# An antibody Fv against ribosomal protein bL19: interface review

This site on large ribosomal subunit protein bL19 from Thermosipho melanesiensis poses a problem of mixed chemistry. Nonpolar side chains on its strands and loops lie among arginines, lysines and glutamates, so a binder must cover the greasy surface without burying charges that have no partner.

Target sequence: MSMDNLIRIIEKDQVKEVPEFRPGDTVRVYVKFKEGNKERTQAFEGIVISLRGSGVGKTFTVRRIGANGIGVERIFPLYAPIIEKIEVVRRGKVRRAKLYYLRNIRGKVKIKERR

Starting Fv: VH: QVQLQQSGPRLVRPSQTLSLTCAISGDSIKSKYYTWSWIRQSPSRGLEWLGRTYYYSRWNNDYAVSVKSRITVNPDTSRNQFTLQLNSVTPEDTALYYCARSDLLFQRFDIWGQGTLVTVSS VL: QSALTQPASVSGSPGQSITISCTGTSSDVGRLLYVSWYQQHPDKAPKVLLYEVNRRDSGVSSRFSGSKSGNTASLTISGLQAEDQADYHCSSLLPSGVFVFGGGTKLTVL

Computed backbone of the complex, before any changes:
Amino acid sequence: MSMDNLIRIIEKDQVKEVPEFRPGDTVRVYVKFKEGNKERTQAFEGIVISLRGSGVGKTFTVRRIGANGIGVERIFPLYAPIIEKIEVVRRGKVRRAKLYYLRNIRGKVKIKERR
Amino acid sequence: QVQLQQSGPRLVRPSQTLSLTCAISGDSIKSKYYTWSWIRQSPSRGLEWLGRTYYYSRWNNDYAVSVKSRITVNPDTSRNQFTLQLNSVTPEDTALYYCARSDLLFQRFDIWGQGTLVTVSS
Amino acid sequence: QSALTQPASVSGSPGQSITISCTGTSSDVGRLLYVSWYQQHPDKAPKVLLYEVNRRDSGVSSRFSGSKSGNTASLTISGLQAEDQADYHCSSLLPSGVFVFGGGTKLTVL
């Protein structure tokens, strides 16, 4: 078995079927976590503000405003085993690949919907 | 209960390699929920995260920039433990060394080892 | 150099509220991702109090609360008690996957 074939097999095992999304989209990420000895699933919904990396190391950052008004960002490895699924809730129309300016906006973020 | 038990020498000479071991009980080093870190503490620098290892379909490492050229964190699944190796030490590496577990989702260090004071001197 | 700046010390009297700041310096850490707070008594390992800015770890008193504004996170301890005398550390995760800690704050209860 060549090393090239082995690398492809490993990458194939880590590549899940993930919906296409881009910065500005609103996604809902369903993640597994442990609370004590129990496995639980939590949804984290927010705006994708960046995508980073390639292949199995690809990550995306999701930002939401919490119930107490505090902005919360999470960085997800796109192919993390703890991610059950990703839903695209709303497609956003933006001009930038990185939406870090959203960190400075207080209140609701207004992004026009696309298709 | 999950516990982290540290072991390793407490005195290391300059230019040698500092090696510490952290044994995990009550959890698996291959858990998809956790990562396994080394953190040190000194009066001049406070707490300093050094690096981690974790199993994410394969073994992965992240290292602090300040030590990236000298550090290796290795898992040992057969013994359910992980090691720190820090090469070419100087007296500035004298510190209290901790191993710690962090959860991948919340990124908090919720379980810590007992600490090992390592002195680097001739 | 630490990318998170904390005051070296703070003090308060029993029953008071005190606040410890943790500021991300300039371009590297201003995001303040995954802010956690740790309490450390002498000769003991740190113990997590808060994570994700304001979420309390299991068993942590509601006297401990957290907030974030701009590039500064804050730990507030209300109803100060003698046993709160300890060192307090903040931490954050950089987008690169590297953790950083603040320099630590010694809290003295007068």

All structures and outcomes here are a model's predictions, not laboratory measurements. Binder residues carry HC (heavy chain) or LC (light chain), and unprefixed residues are the target's. Numbering runs sequentially along each chain. Each variant is compared with the parent sequence, the best design up to that point.

## The loop around P77 and the flanking arginines

The first variant combines HC Y56I, HC L105P and LC P95D. HC Y56 lies against P77, A80 and P81, HC L105 meets V31, F33 and R74, and LC P95 grazes R52 and I75. In the model, the combination appears strongly beneficial to binding. HC I56 keeps the same partners, HC P105 sits on V31 and I82, and LC D95 makes a salt bridge with R103 and a backbone hydrogen bond to R52. An acid plausibly suits those arginines, but no change is isolated. This becomes the parent sequence.

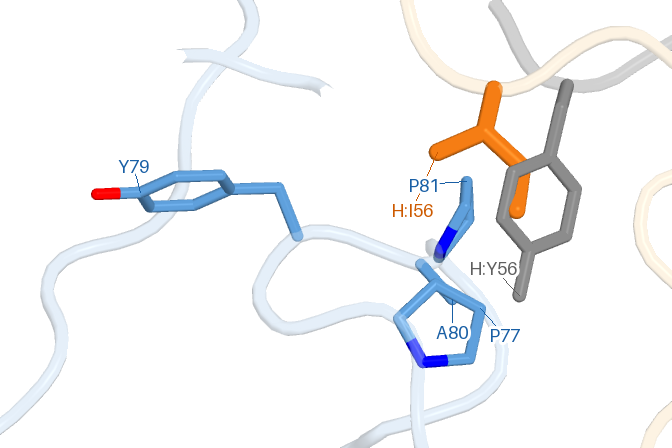
HC Y56I beside P77, Y79, A80 and P81, with the old side chain gray, the new one orange and target residues blue. The close-ups each come from a single predicted structure, whose polar contacts are dashed; some don't hold up in repeat predictions, and the text doesn't count them.

HC I56Y and LC D95P revert the residues facing the P77 loop and R103. My read of the prediction: probably a loss in affinity. The tyrosine adds a backbone hydrogen bond to Q14, but the R103 salt bridge goes. At least one of HC I56 and LC D95 therefore seems useful, and both stay.

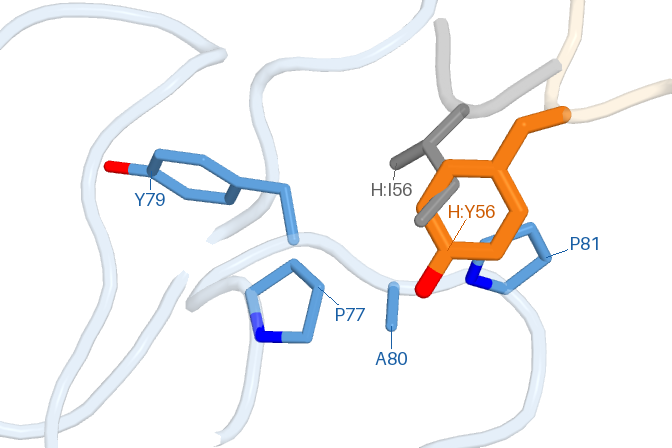
HC I56Y beside P77, Y79, A80 and P81.

HC R58K and LC R55K replace arginines that sit against V56 and near R74, respectively. Adding them is predicted to make binding much weaker. The model no longer places the binder reliably, and the contacts do not explain why changes that conserve charge cost so much.

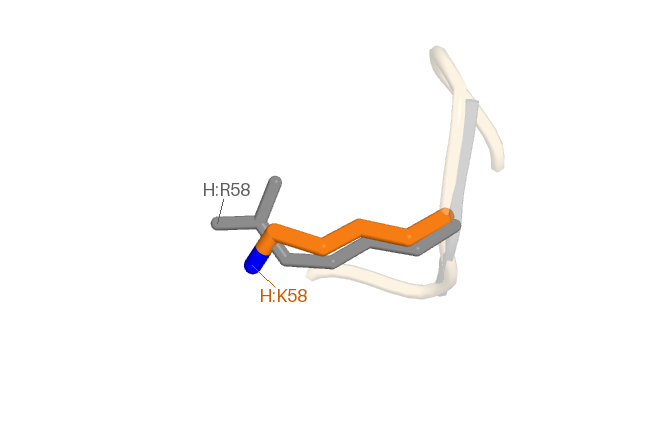
HC R58K, with the parent overlaid on the new pose.

HC I56V shortens the side chain on P77, A80 and P81, while LC R55Y removes a positive charge near R74. The variant's modelled grip loosens. Valine no longer reaches P81, the tyrosine finds no steady partner, and HC K32 loses a salt bridge with E39. Thinner packing may outweigh any relief from repulsion.

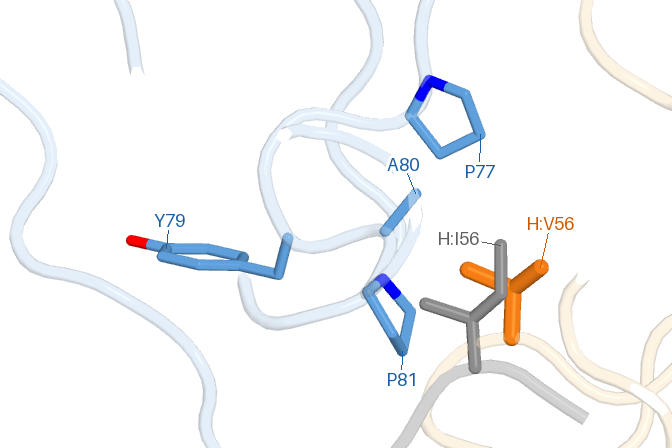
HC I56V beside P77, Y79, A80 and P81.

## The strands around F33 and E73

Next come HC Y33V, HC Y55N and LC D95Y. HC Y33 spans K32, F33, K34 and I82 and hydrogen-bonds to E39, HC Y55 has no steady contact, and LC D95 pairs with R103. Predicted affinity after these changes: greatly reduced. No dependable pose emerges. Valine can supply neither the ring's breadth nor its hydroxyl, which is one plausible cause.

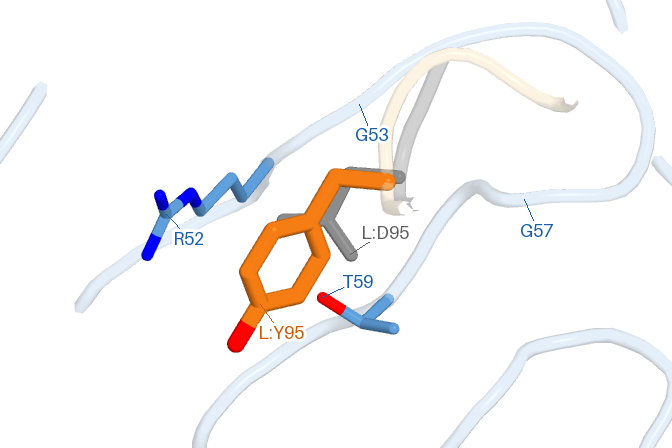
LC D95Y near R52, G53, G57 and T59, with the parent overlaid on the new pose.

HC I56Y, HC P105L and LC L33K alter the residues on the P77 loop, on V31 and I82, and on E73, respectively. With them, computed affinity falls sharply, and the pose becomes uncertain. Both HC changes restore starting residues, which casts some suspicion on the lysine: despite E73, the neighborhood is largely basic.

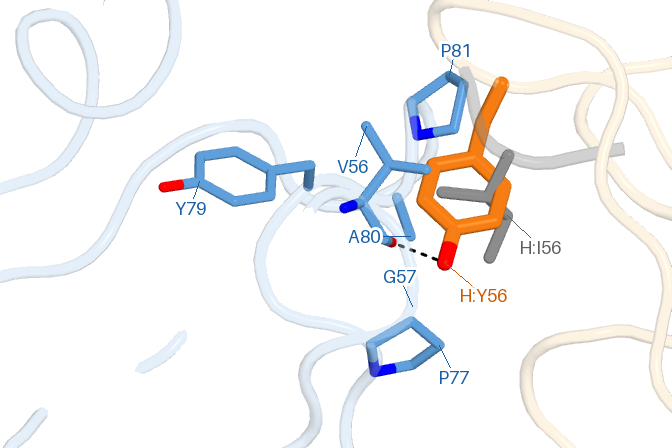
HC I56Y near V56, G57, P77 and Y79.

Another variant joins HC I56Y, on the P77 loop, with LC Y34A and LC L93F. LC Y34 rests on R74 and I75 and hydrogen-bonds to the I75 backbone, while LC L93 only brushes I75. The set appears inconsequential for predicted binding. Alanine gives up the tyrosine's contacts, but LC F93 settles on I75 and HC P105 gains a backbone hydrogen bond to R74, perhaps in compensation. The parent sequence stays.

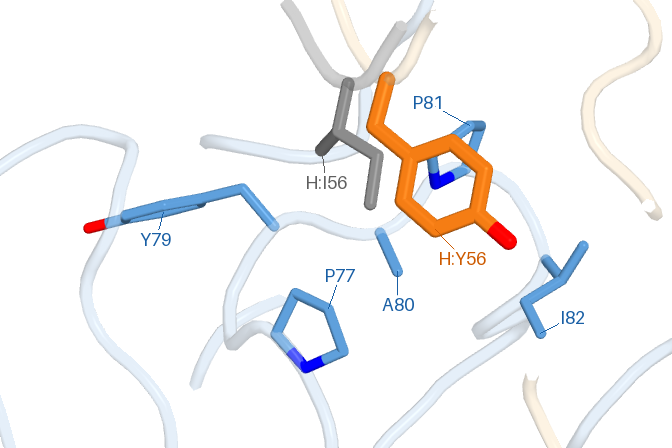
HC I56Y beside P77, A80, P81 and I82.

## The V56 loop and the charged rim

In the combination HC N60L, LC R55K and LC D57P, LC R55 starts near R74 and the other two old residues have no steady contact. My read of the model: probably a gain in affinity. HC L60 now covers V56 and G57, and HC I56 also reaches V56. LC K55 remains near R74, and LC P57 makes no lasting contact. Added nonpolar packing is the likeliest reason, though it is not isolated. All three changes enter the parent sequence, so LC R55K is tolerable in this setting.

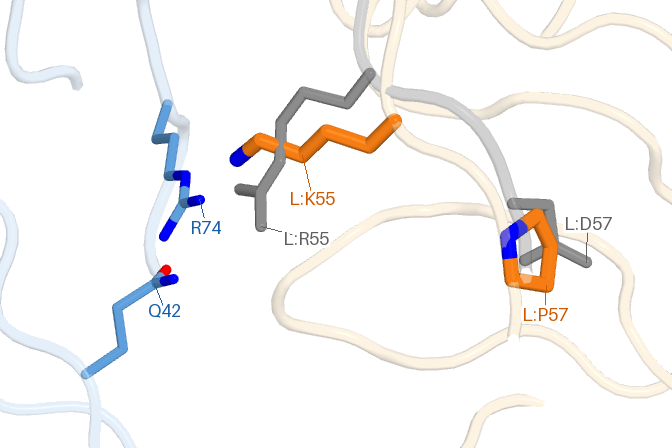
LC R55K and LC D57P with Q42 and R74.

LC Y34T and LC D95P replace the ring on R74 and I75 and the acid paired with R103. Adding them should leave modelled binding about the same. Threonine just grazes E73, but backbone hydrogen bonds link LC P95 to R52 and LC L33 to E73, possibly offsetting the losses. Neither change is kept.

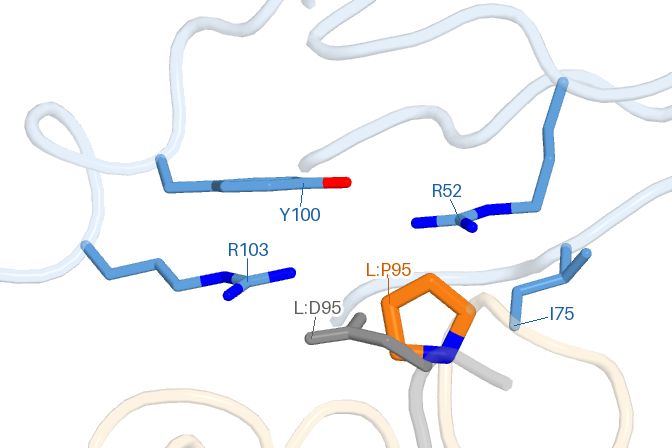
LC D95P among R52, I75, Y100 and R103.

HC K32V, HC L104W and LC E52W follow. HC K32 pairs with E39 and touches P81 and I82, HC L104 touches I82, and LC E52 pairs with R74. The predicted grip neither tightens nor loosens. Valine keeps P81 and I82, HC W104 spans P77 and I82, and LC W52 lies against R74. Extra packing may substitute for the salt bridges. The parent sequence stands.

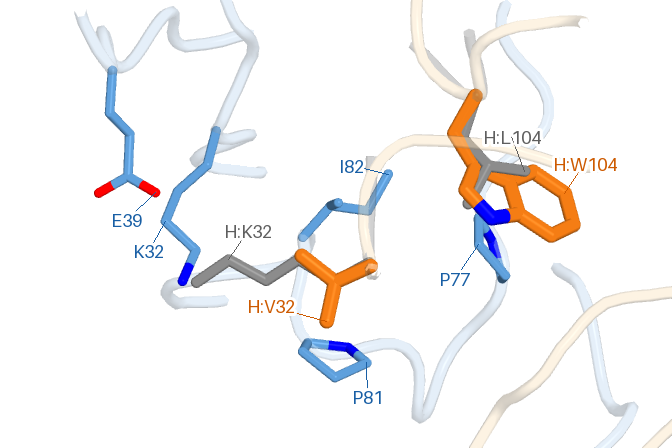
HC K32V and HC L104W with K32, E39, P77, P81 and I82.

HC Y33R, HC I56F and LC E52D change the residues on the F33 strand, the V56 and P77 loops, and R74, respectively. Computed affinity afterward: much reduced. The binder has no trustworthy placement. Arginine beside K32 and K34 could be repelled, although the bulkier ring or shorter acid may contribute.

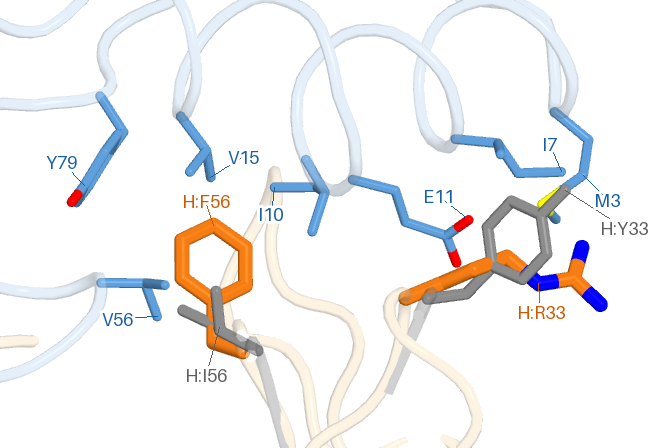
HC I56F and HC Y33R near I7, I10, E11, V56 and Y79, with the parent overlaid on the new pose.

## The nonpolar patches at I75 and V31

HC I56L reshapes the side chain on V56, P77, Y79 and A80. Alongside it, LC Y34F removes the hydroxyl from the residue bonded to the I75 backbone, and LC L93F enlarges one that skims I75. With these, expected affinity falls. LC F93 engages I75, but the hydrogen bond is gone and leucine misses V56 and Y79. Isoleucine's branching may fit better between the loops.

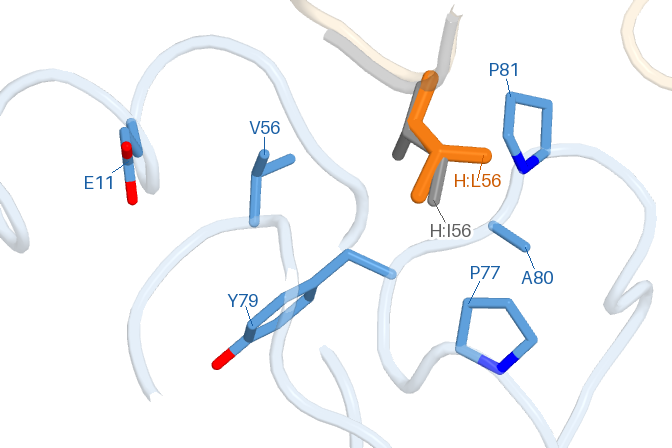
HC I56L with E11, V56, P77, Y79 and A80.

HC I56G, HC P105M and LC D95P replace that same loop contact, the proline on V31 and I82, and the partner of R103. Together they appear detrimental to predicted binding. The pose shifts: methionine reaches V31, F33 and R74, and LC P95 meets T59 and I75, but glycine hardly touches the loop and the E39 and R103 salt bridges disappear. Those losses may mask any benefit from methionine.

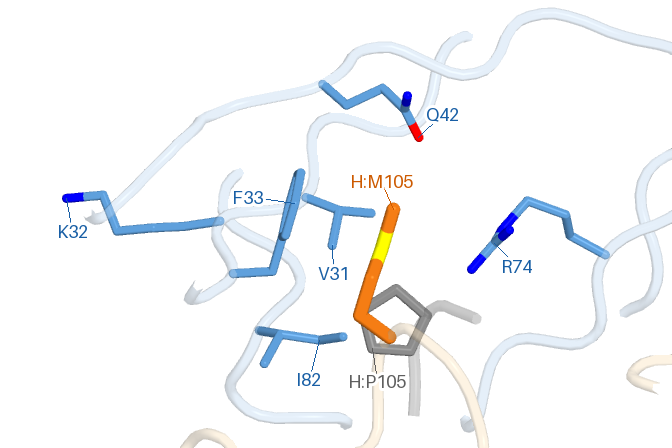
HC P105M with V31, F33, Q42, R74 and I82.

LC L33G and LC L93F replace leucines that lean on E73 and skim I75. My read of this prediction: probably a slight loss in affinity. Glycine makes a backbone-to-backbone hydrogen bond with E73 and phenylalanine covers I75, but HC Y33 loses K32 and HC L60 loses V56. The LC gains may come at the expense of HC packing.

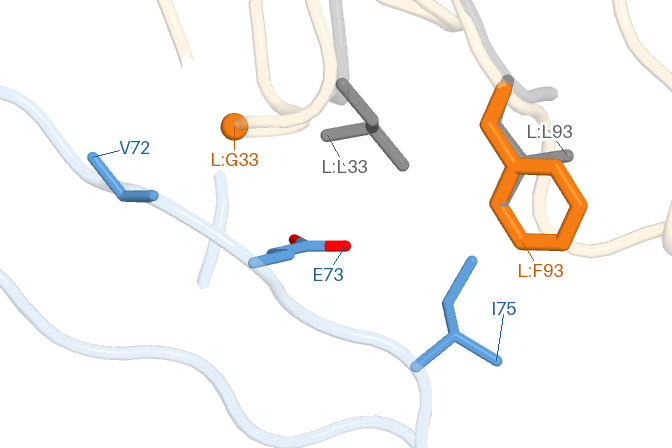
LC L33G and LC L93F near V72, E73 and I75, with the parent overlaid on the new pose.

HC R58M, HC P105V and LC L33Q alter contacts with V56, with V31 and I82, and with E73, respectively. Adding them should make no real difference to computed binding. Methionine keeps V56, valine trades I82 for F33, and glutamine hydrogen-bonds to R103 as LC D95 loses its salt bridge there. These look like even exchanges, and none is carried forward.

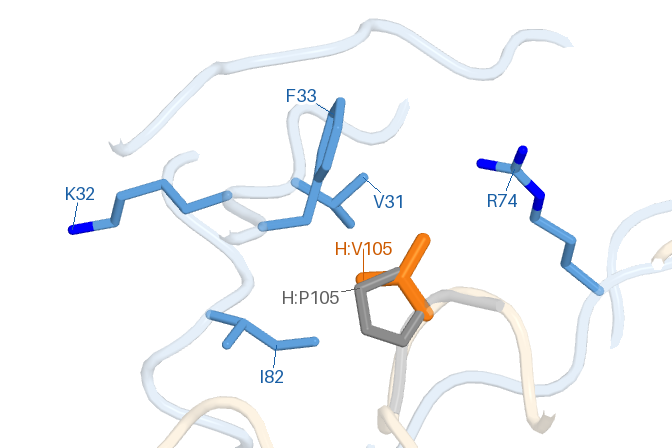
HC P105V with V31, F33, R74 and I82.

## The surface from I82 to R74

HC Y33R, HC Y34E and HC I56Y replace the ring spanning the F33 strand and I82, a neighbor that grazes K34, and the isoleucine between the loops. The modelled grip loosens drastically, leaving no reliable pose. Losing HC Y33 is again a likely cause, and again it is not tested alone.

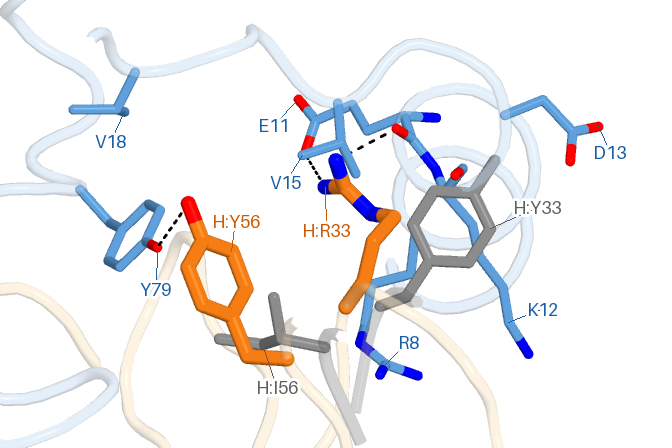
HC Y33R and HC I56Y near R8, E11, K12 and Y79, with the parent overlaid on the new pose.

HC L60M and HC L104Q exchange the leucine on V56 and G57 and the one on I82. Predicted affinity after the pair: reduced. Methionine holds only V56, and although glutamine still touches I82, HC P105 moves from I82 to F33. A polar amide probably suits this patch less well, but the lost G57 contact could also matter.

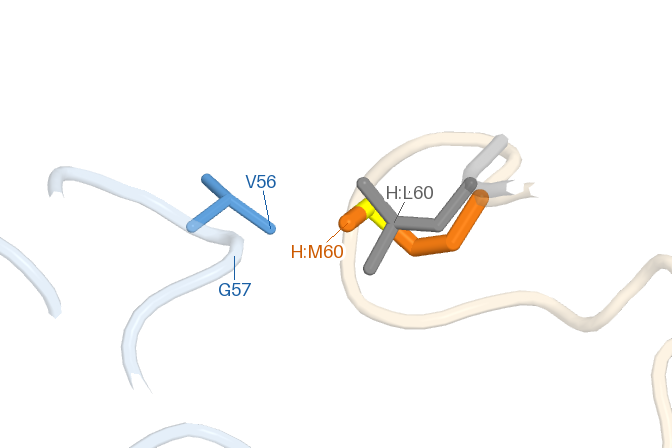
HC L60M beside V56 and G57.

HC P105M and LC Y34R replace the proline on V31 and I82 and the tyrosine on R74 and I75. With both, predicted affinity rises. Methionine stretches across V31, F33, Q42 and R74, while arginine keeps I75 and forms a salt bridge with E73, despite lying near R103. HC L104 also gains P77, and LC V53 gains I70. Longer reach and the new charge pair may both help, this time with HC I56 in place. This becomes the parent sequence.

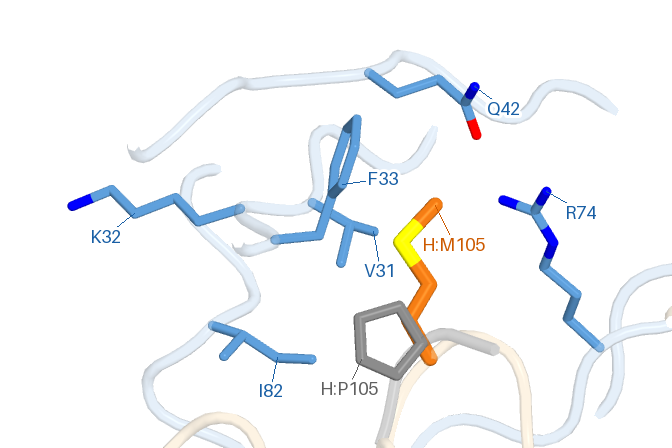
HC P105M with V31, F33, Q42, R74 and I82.

HC I56Y, HC F106E and LC L94F change the loop-bridging isoleucine, the ring on F33 and R74, and a leucine at the edge of I75. The combination appears severely detrimental to modelled binding, and the pose is unresolved. Glutamate could in principle pair with R74, but it probably cannot replace aromatic packing on F33. The other changes may share the blame.

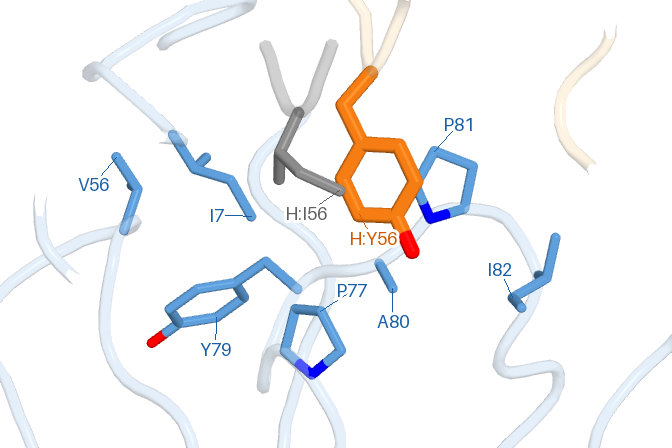
HC I56Y with I7, V56, P77, Y79 and P81.

## The interface as a whole

The best design carries HC Y56I, HC N60L, HC L105M, LC Y34R, LC R55K, LC D57P and LC P95D. It is predicted to bind far better than the starting Fv, through a confidently modelled interface.

Final sequence: VH: QVQLQQSGPRLVRPSQTLSLTCAISGDSIKSKYYTWSWIRQSPSRGLEWLGRTYYISRWLNDYAVSVKSRITVNPDTSRNQFTLQLNSVTPEDTALYYCARSDLMFQRFDIWGQGTLVTVSS VL: QSALTQPASVSGSPGQSITISCTGTSSDVGRLLRVSWYQQHPDKAPKVLLYEVNKRPSGVSSRFSGSKSGNTASLTISGLQAEDQADYHCSSLLDSGVFVFGGGTKLTVL

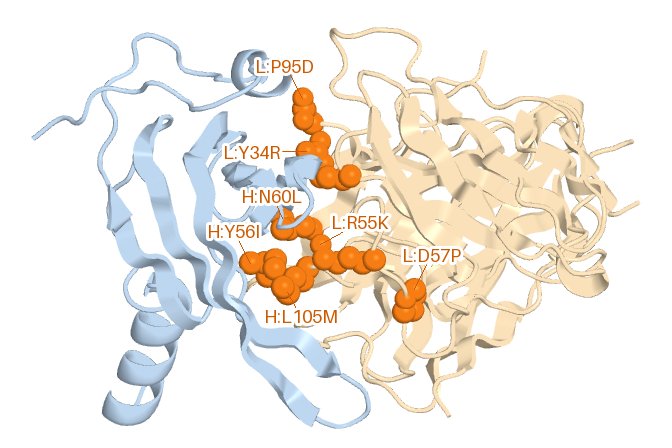
The final complex, with the target pale blue, the binder pale orange and side chains that differ from the start as orange spheres.

The predictions favor a largely nonpolar HC surface, with the caveat that every change is tested in company. Aromatic rings at HC Y33 and HC F106 cover the F33 strand and R74. Isoleucine at HC 56 bridges the V56 and P77 loops, leucine at HC 60 covers V56 and G57, a hydrophobic residue at HC 104 meets I82, and a long, flexible methionine at HC 105 reaches from V31 to R74.

On the LC side, they favor charges matched to local partners: arginine at LC 34 for E73, and acids at LC 52 and LC 95 for R74 and R103. Either acid seems replaceable when other contacts form.

They argue against replacing HC Y33 or HC F106, shrinking HC I56, or putting a polar side chain against I82. An aromatic ring at HC 56 is at best part of a neutral variant, and even swaps that conserve charge deserve checking.